The starting design is a 67-residue minibinder that lays its second helix across the strands and neighbouring loops of a bacterial DUF4178 domain-containing protein. Nothing here is measured in a lab: the structures are computed, and every outcome reflects how a prediction rates the interface.

Target sequence: MPFNFFFKKKDSEESFDPLKDLVLSKLKVGYILDYDMKTWVVSDYNKYNIDGHVSHEWELTSGREKIYLEREEDDDVFWSVCKKLPIGAIDGGIKKYIMENDDPPEQITVKENKYYMDESGAGFMYKGGLGRGIEFIFWTFVDADDKGFITIEQWGESEFDAVEGIFVEEYQFSNILPGQTKSS

Starting design: NLEELIELYEILEERYIEFLELVEEIEELLDPDSEEGKEFDELAKEVKFKFKVRLHRIKYAIQIAEQ

Co-folded model of the target and the binder:
Amino acid sequence: MPFNFFFKKKDSEESFDPLKDLVLSKLKVGYILDYDMKTWVVSDYNKYNIDGHVSHEWELTSGREKIYLEREEDDDVFWSVCKKLPIGAIDGGIKKYIMENDDPPEQITVKENKYYMDESGAGFMYKGGLGRGIEFIFWTFVDADDKGFITIEQWGESEFDAVEGIFVEEYQFSNILPGQTKSS
Amino acid sequence: NLEELIELYEILEERYIEFLELVEEIEELLDPDSEEGKEFDELAKEVKFKFKVRLHRIKYAIQIAEQ
């Protein structure tokens, strides 16, 4: 007699639902998914708040490779994937330029491609989506085709990061699984 | 309150300029290689960044209010 089955009827009101919970917007650290012919593990999560606009960032890891999936909700939902870009890969000594001028130029060049200022602002990043926010400034530049972007981030007077990325669609991600739980 | 945001921006910008002038004066009095000089440099960088963040936030809010 499945004694276990009898008691599960009492707890069914708080259940995990794969159809509702295994979707891209609900990724959690430890989840697995397919993208770009690779299998990725969600290795970190951060939340951003820019003047009341919330976005979500998931770090995806496949072997030694790391990419960052971002979901931004404005009037519509936008998805993007980016990877770290060395700040020195942006032509023209961009770190020094920003430190001296408080802003980048309206155009930048990366790997011989031109990018044009699209959006900038300042806000807070929450590690793990929790705790005290960390202030930052950002500038996002898009290429002429609106396919690729560069974001420059400033985390301190002399602390700069950059990412290069592309806009993506949710359907490009598949086979989302919660990952393996060893002790359960 | 666009007018209030513009006034706030101008006030903060004035304070930022005053801060930068003060930093310059103090740096002329300190040995940059001393412990006091290094500690001041770190503090000045931290405060500069805090001003820049707040100026960027207000500038963004002004742009939104104008639209």

The binder's F49 rests on a patch formed by target residues I137, Q154, W155, G156 and E157, while V53 and H56 also lean on I137. Around them, basic side chains meet the target's acids: K52 forms salt bridges with D102 and E157, R54 and R57 with E135, and K59 with D103. The binder's K45 and K48 lie against E157, and its Y60 touches D51.

Each design below makes a change to the baseline, meaning the best design so far, and is compared with it.

## Phenylalanine at 56

What happens when H56F puts a phenylalanine into the binder's second helix? The design ranks lower, and the starting sequence remains the baseline.

Histidine packs against the target's I137 and W139 and hydrogen-bonds to the backbone of D102. Phenylalanine keeps the packing, but its ring has no nitrogen and the bond disappears. A purely nonpolar group may be a poor neighbour for the exposed backbone of this acidic loop.

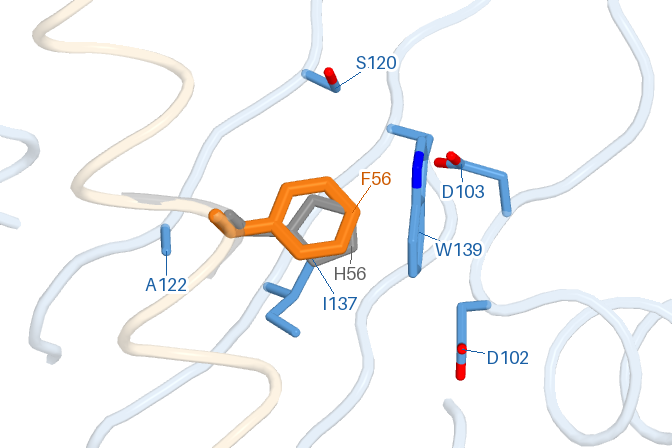
H56F near target residues D102, I137 and W139, with the old side chain in gray, the new one in orange and the target's residues in blue. Each close-up shows one of several predicted models, with close polar atoms joined by dashes; the description keeps to bonds found in a majority of the models.

## Glutamine at 57

How does the binder respond to R57Q, one step along the helix? Predicted binding is about the same, so the change is not kept.

Arginine lies against the target's A122 and F124 and forms a salt bridge with E135. Glutamine, shorter and neutral, retains only the A122 contact. The bridge appears dispensable here, perhaps because an exposed ion pair gains little over each partner's interactions with water.

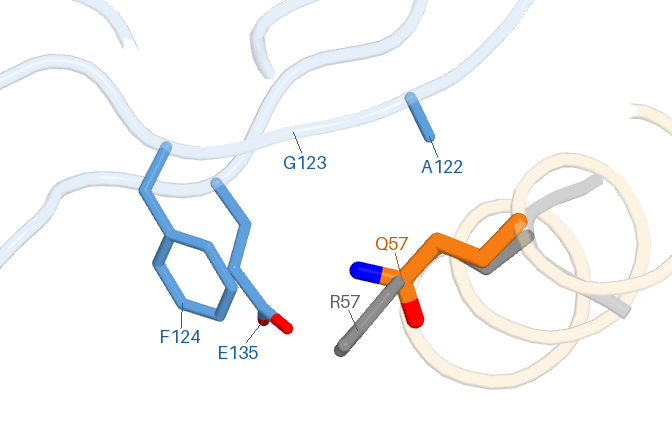
R57Q beside target residues A122, F124 and E135.

## Phenylalanine at 57

And if the same position becomes aromatic, with R57F? This is a predicted loss, and arginine stays.

The ring gives up the target's A122, F124 and E135 and touches D51 instead. Since glutamine does without the salt bridge, the missing charge is unlikely to be the whole story. More plausibly, a flexible polar side chain can settle against A122, while a rigid hydrophobic one ends up beside an aspartate that it complements poorly.

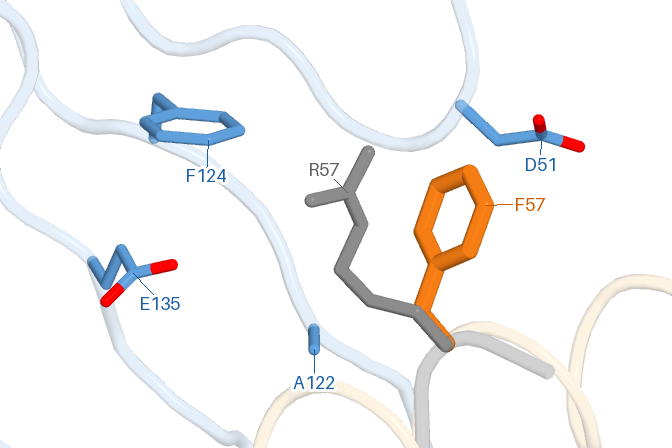
R57F with target residues D51, A122, F124 and E135.

## Asparagine at 49

What does F49N, earlier in the second helix, do? The design is predicted to bind far worse and is set aside.

Phenylalanine spreads over the target's I137, Q154, W155, G156 and E157, whereas asparagine reaches only G156. Glycine has no side chain, so it can leave a flat stretch of strand open for a ring to lie on. A small polar amide probably leaves much of that surface uncovered. A new contact between the binder's Y60 and the target's E119 does not make up for it.

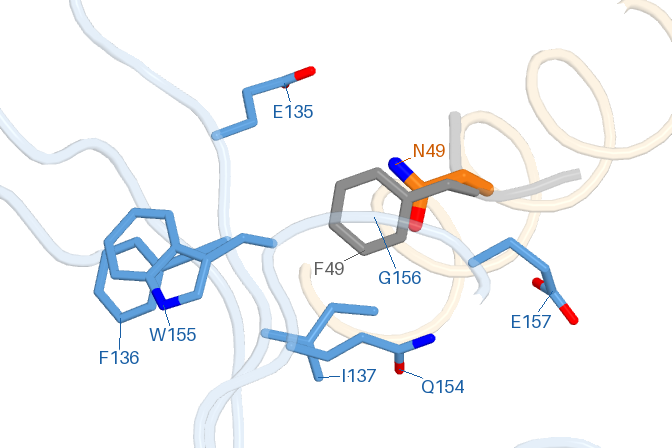
F49N among target residues I137, Q154, W155, G156 and E157.

## Leucine at 49

Does F49L, a hydrophobic replacement at the same spot, behave differently? It also ranks below the baseline, though less severely, so F49 remains.

Leucine holds on to the target's Q154 and G156 but misses I137, W155 and E157. Elsewhere, the binder's H56 picks up G121 and its Y60 picks up E119. The order of phenylalanine, then leucine, then asparagine suggests that this patch rewards broad nonpolar coverage.

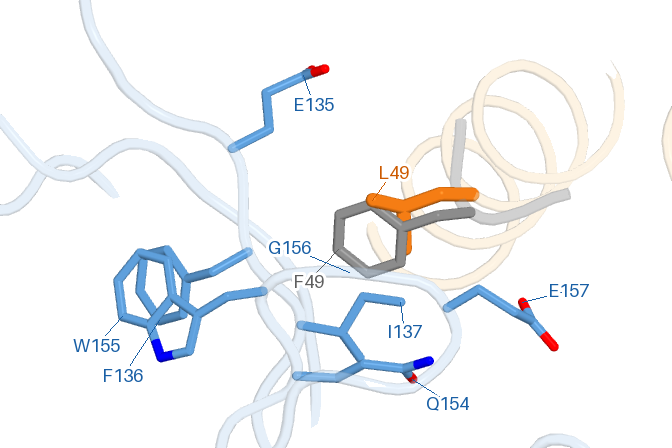
F49L with target residues I137, Q154, W155, G156 and E157.

## Leucine at 56

How does leucine fare further along, as H56L? The result is a large predicted loss, and the baseline keeps its histidine.

Leucine packs against the target's G121 and I137, without the W139 contact or the hydrogen bond to the D102 backbone. The binder's V53 also loses touch with E135. As with phenylalanine, a hydrophobic side chain seems ill suited to this site, even with an isoleucine next door.

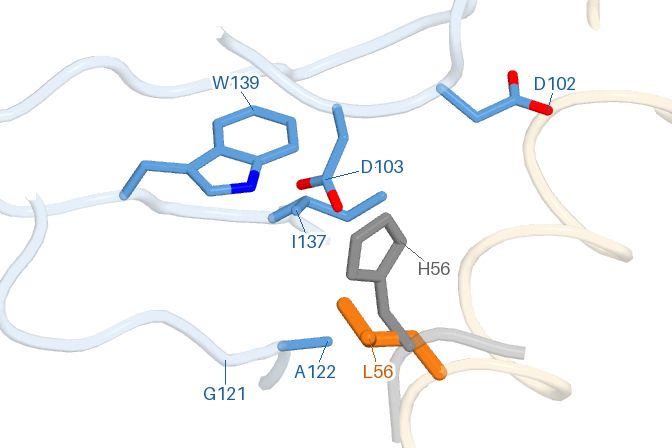
H56L near target residues D102, G121, I137 and W139.

## Proline at 45

What comes of K45P, toward the start of the second helix? It is predicted to improve binding, and this design becomes the baseline.

Both lysine and proline rest against the target's E157, so the contacts do not explain the gain. Proline restricts the backbone and is generally easier to accommodate near a helix's beginning than in its middle. It could alter how this end is presented to the target, but that is conjecture.

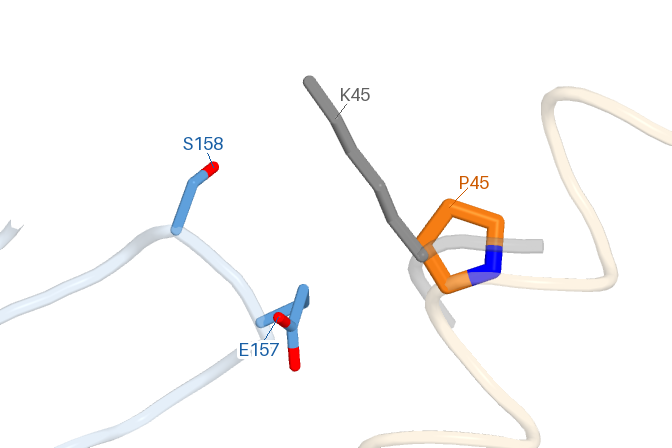
K45P next to target residues E157 and S158.

## Valine at 64

Does I64V, near the far end of that helix, make a difference? The ranking hardly moves, and the K45P baseline stands.

Neither isoleucine nor valine makes lasting contact with the target. Removing a little hydrocarbon outside the interface apparently goes unnoticed.

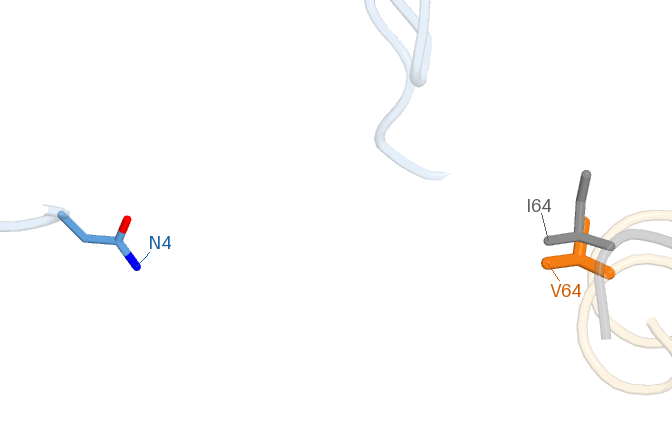
I64V with target residue N4.

## Valine at 56

What about H56V, now with proline at 45? The design ranks far lower and is dropped.

Valine sits against the target's G121, A122 and I137, losing histidine's contacts with W139 and the D102 backbone. The whole binder shifts as well: its Y16 no longer packs against D102, its K59 loses the salt bridge to D103, and its Y60 leaves G121. Valine is both nonpolar and branched close to the backbone, which helices tend to disfavor. Either property could contribute, though the first is shared with phenylalanine and leucine.

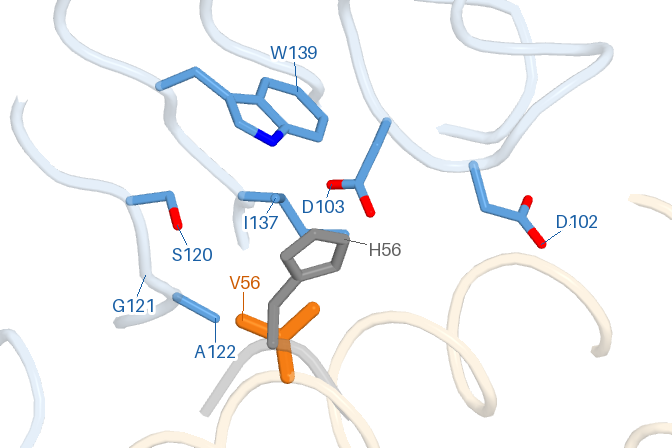
H56V among target residues D102, G121, A122, I137 and W139.

## Valine at 16

What does Y16V, in the binder's first helix, bring? It is predicted to impair binding, so tyrosine is retained.

In the current baseline, Y16 reaches over to the target's D102, packing against it and forming a hydrogen bond. Valine is much shorter, has no hydroxyl and makes no persistent target contact. The salt bridge that the binder's K48 makes with E157 in this baseline also goes, so the loss may reflect a loosening beyond position 16 itself.

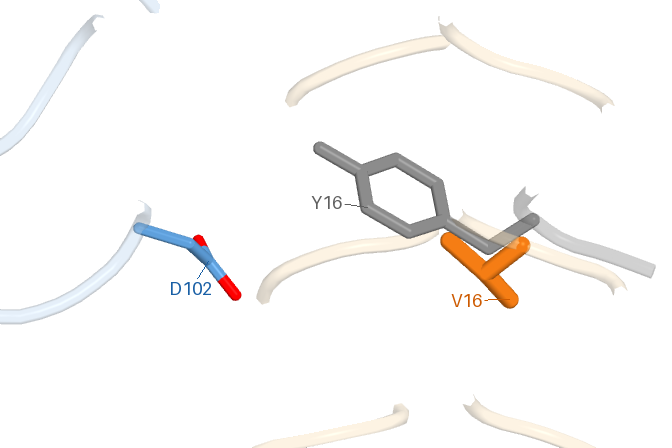
Y16V and target residue D102.

## Asparagine at 67

How does Q67N, at the binder's very last residue, compare? The prediction is essentially level, and the baseline stays as it is.

This residue lies in the tail beyond the second helix. Shortening its amide side chain leaves the chemistry much the same, and neither version holds a contact with the target.

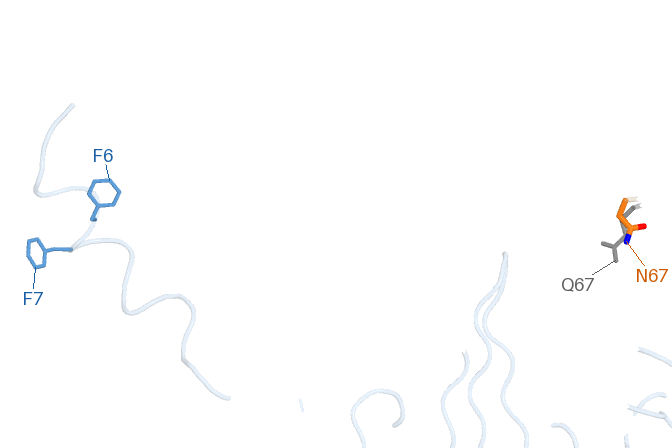
Q67N with target residues F6 and F7.

## Histidine at 54

Back in the second helix, what is the effect of R54H? There is no clear predicted gain or loss, and R54 carries on.

Arginine forms a salt bridge with the target's E135, which the shorter, usually neutral histidine only grazes. This echoes R57Q: either bridge to E135 can apparently be spared. No design replaces both arginines, so one may be covering for the other.

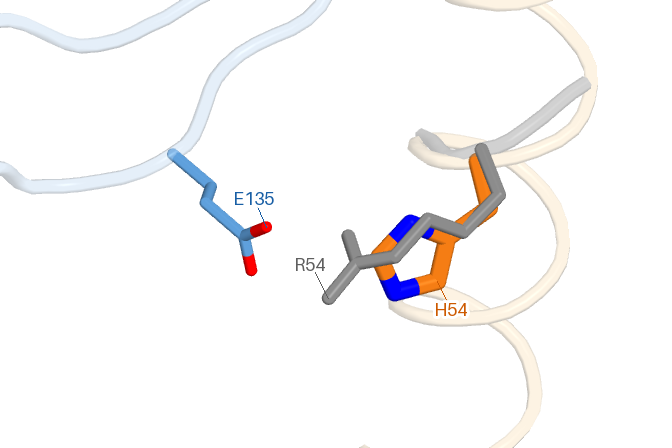
R54H beside target residue E135.

## Asparagine at 48

What follows from K48N, on the same helix? The design is predicted to bind much worse, and lysine stays.

Lysine lies along the target's E157 and pairs with its negative charge. Asparagine offers a hydrogen bond to E157 but lacks both the charge and the long hydrocarbon stem. The binder's Y16 also loses its packing and hydrogen bond with D102. Because Y16V in turn breaks the K48 bridge, the two residues may steady each other's hold on the target.

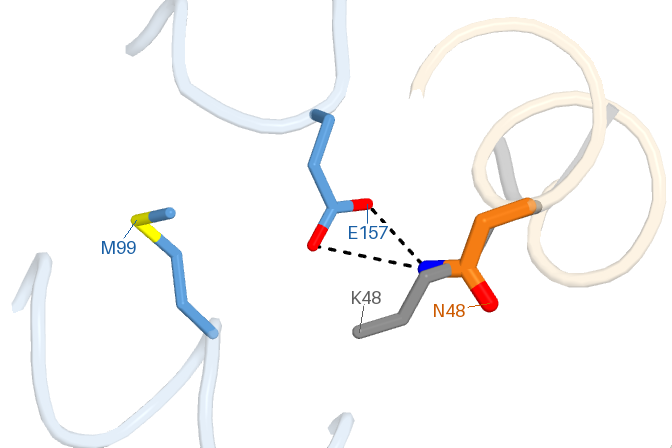
K48N with target residues M99 and E157.

## Lysine at 24

Does the charge reversal E24K in the first helix matter? The design ranks about even with the baseline and is not adopted.

Neither side chain engages the target. Although the binding site is rich in acids, positive charge added this far from it seems to offer nothing.

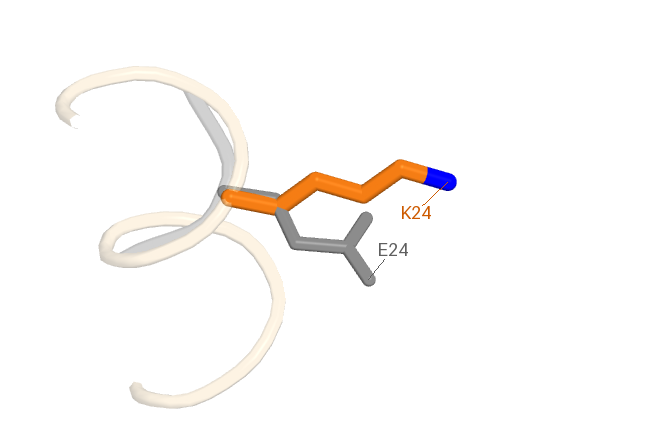
E24K, with no target residue close enough to be drawn.

## Asparagine at 56

Where does H56N land? It is a predicted gain, and K45P/H56N becomes the baseline.

Asparagine packs against the target's G121 and I137, giving up the W139 contact and the hydrogen bond to the D102 backbone. That bond is therefore not required for a good ranking, and its absence alone cannot account for the earlier losses at this position.

Leucine touches the same target residues and ranks far lower, albeit in the starting background, so contacts alone do not explain the gain. Polarity is the likeliest distinction: histidine and asparagine can both interact with water beside the acidic loop, while phenylalanine, leucine and valine cannot hydrogen-bond through their side chains. Asparagine's smaller size may then give it the edge over histidine.

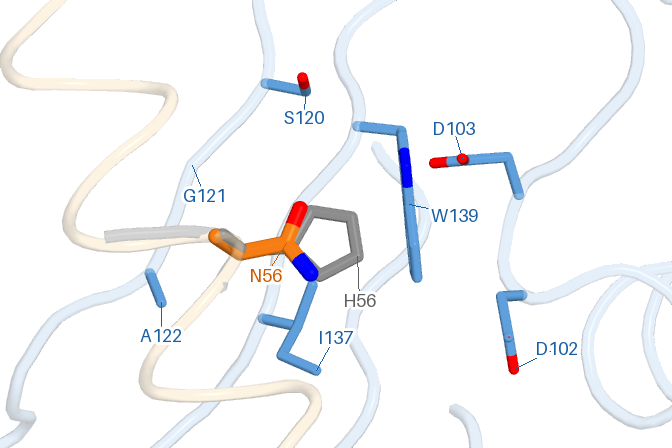
H56N near target residues D102, G121, I137 and W139.

## Lysine at 45

With N56 in place, what happens when P45K restores the original lysine? Predicted binding is roughly unchanged, and the baseline keeps P45.

Once again, both side chains rest against the target's E157. Proline's advantage, seen with histidine at 56, is no longer evident with asparagine there. The two benefits do not seem to add up, and H56N alone does about as well as the pair.

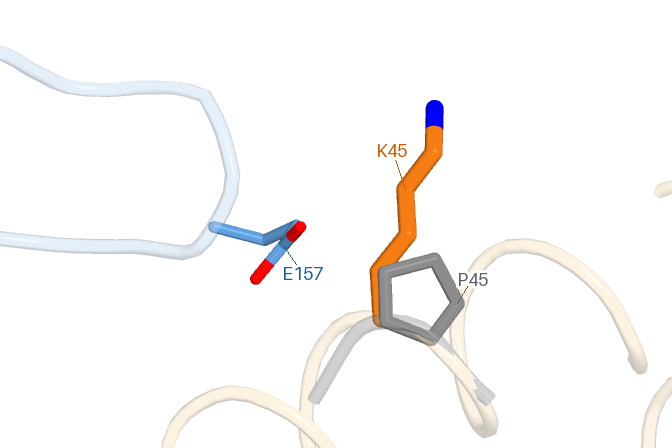
P45K next to target residue E157.

## The overall best design

K45P/H56N comes out best, ranking far higher than the start, with a confidently predicted interface.

Final design: NLEELIELYEILEERYIEFLELVEEIEELLDPDSEEGKEFDELAPEVKFKFKVRLNRIKYAIQIAEQ

In this model, the binder's K48 also hydrogen-bonds to the backbone of the target's M99, and its Q63 to the backbone of S120. The binder's Y60 now nestles among the target's I50, D51, H53, E119, G121 and F138.

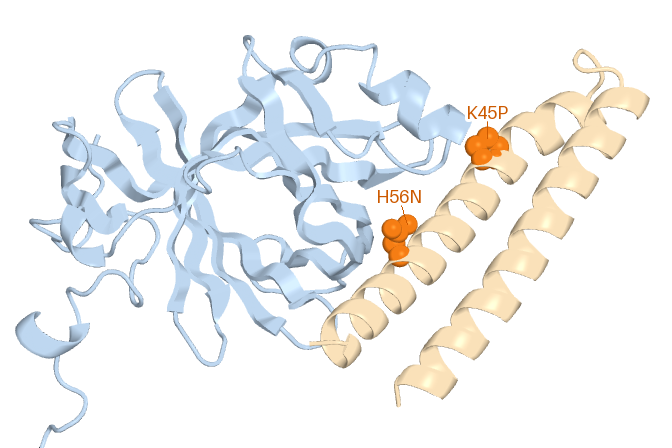
The whole final complex, with the target in pale blue, the binder in pale orange and the side chains that differ from the start as orange spheres.

## What this target wants

The predictions favor a broad aromatic ring at binder position 49, covering the target's I137 and Q154 through E157. They also favor a long, positive side chain at 48 to pair with E157, together with a tyrosine at 16 that reaches D102. At 56, beside the target's G121 and I137, small and polar asparagine does best. The binder's K52, V53, K59, Y60 and Q63 fill out the modelled interface, but none is varied, so their individual worth is unknown.

There is more freedom at binder positions 54 and 57, where either salt bridge to the target's E135 can go, and at 45, where lysine and proline rank alike once N56 is present. The changes tried at 24, 64 and 67 make little difference. On these predictions, the things to avoid are hydrophobic side chains at 56, phenylalanine at 57, and smaller replacements for Y16, K48 or F49.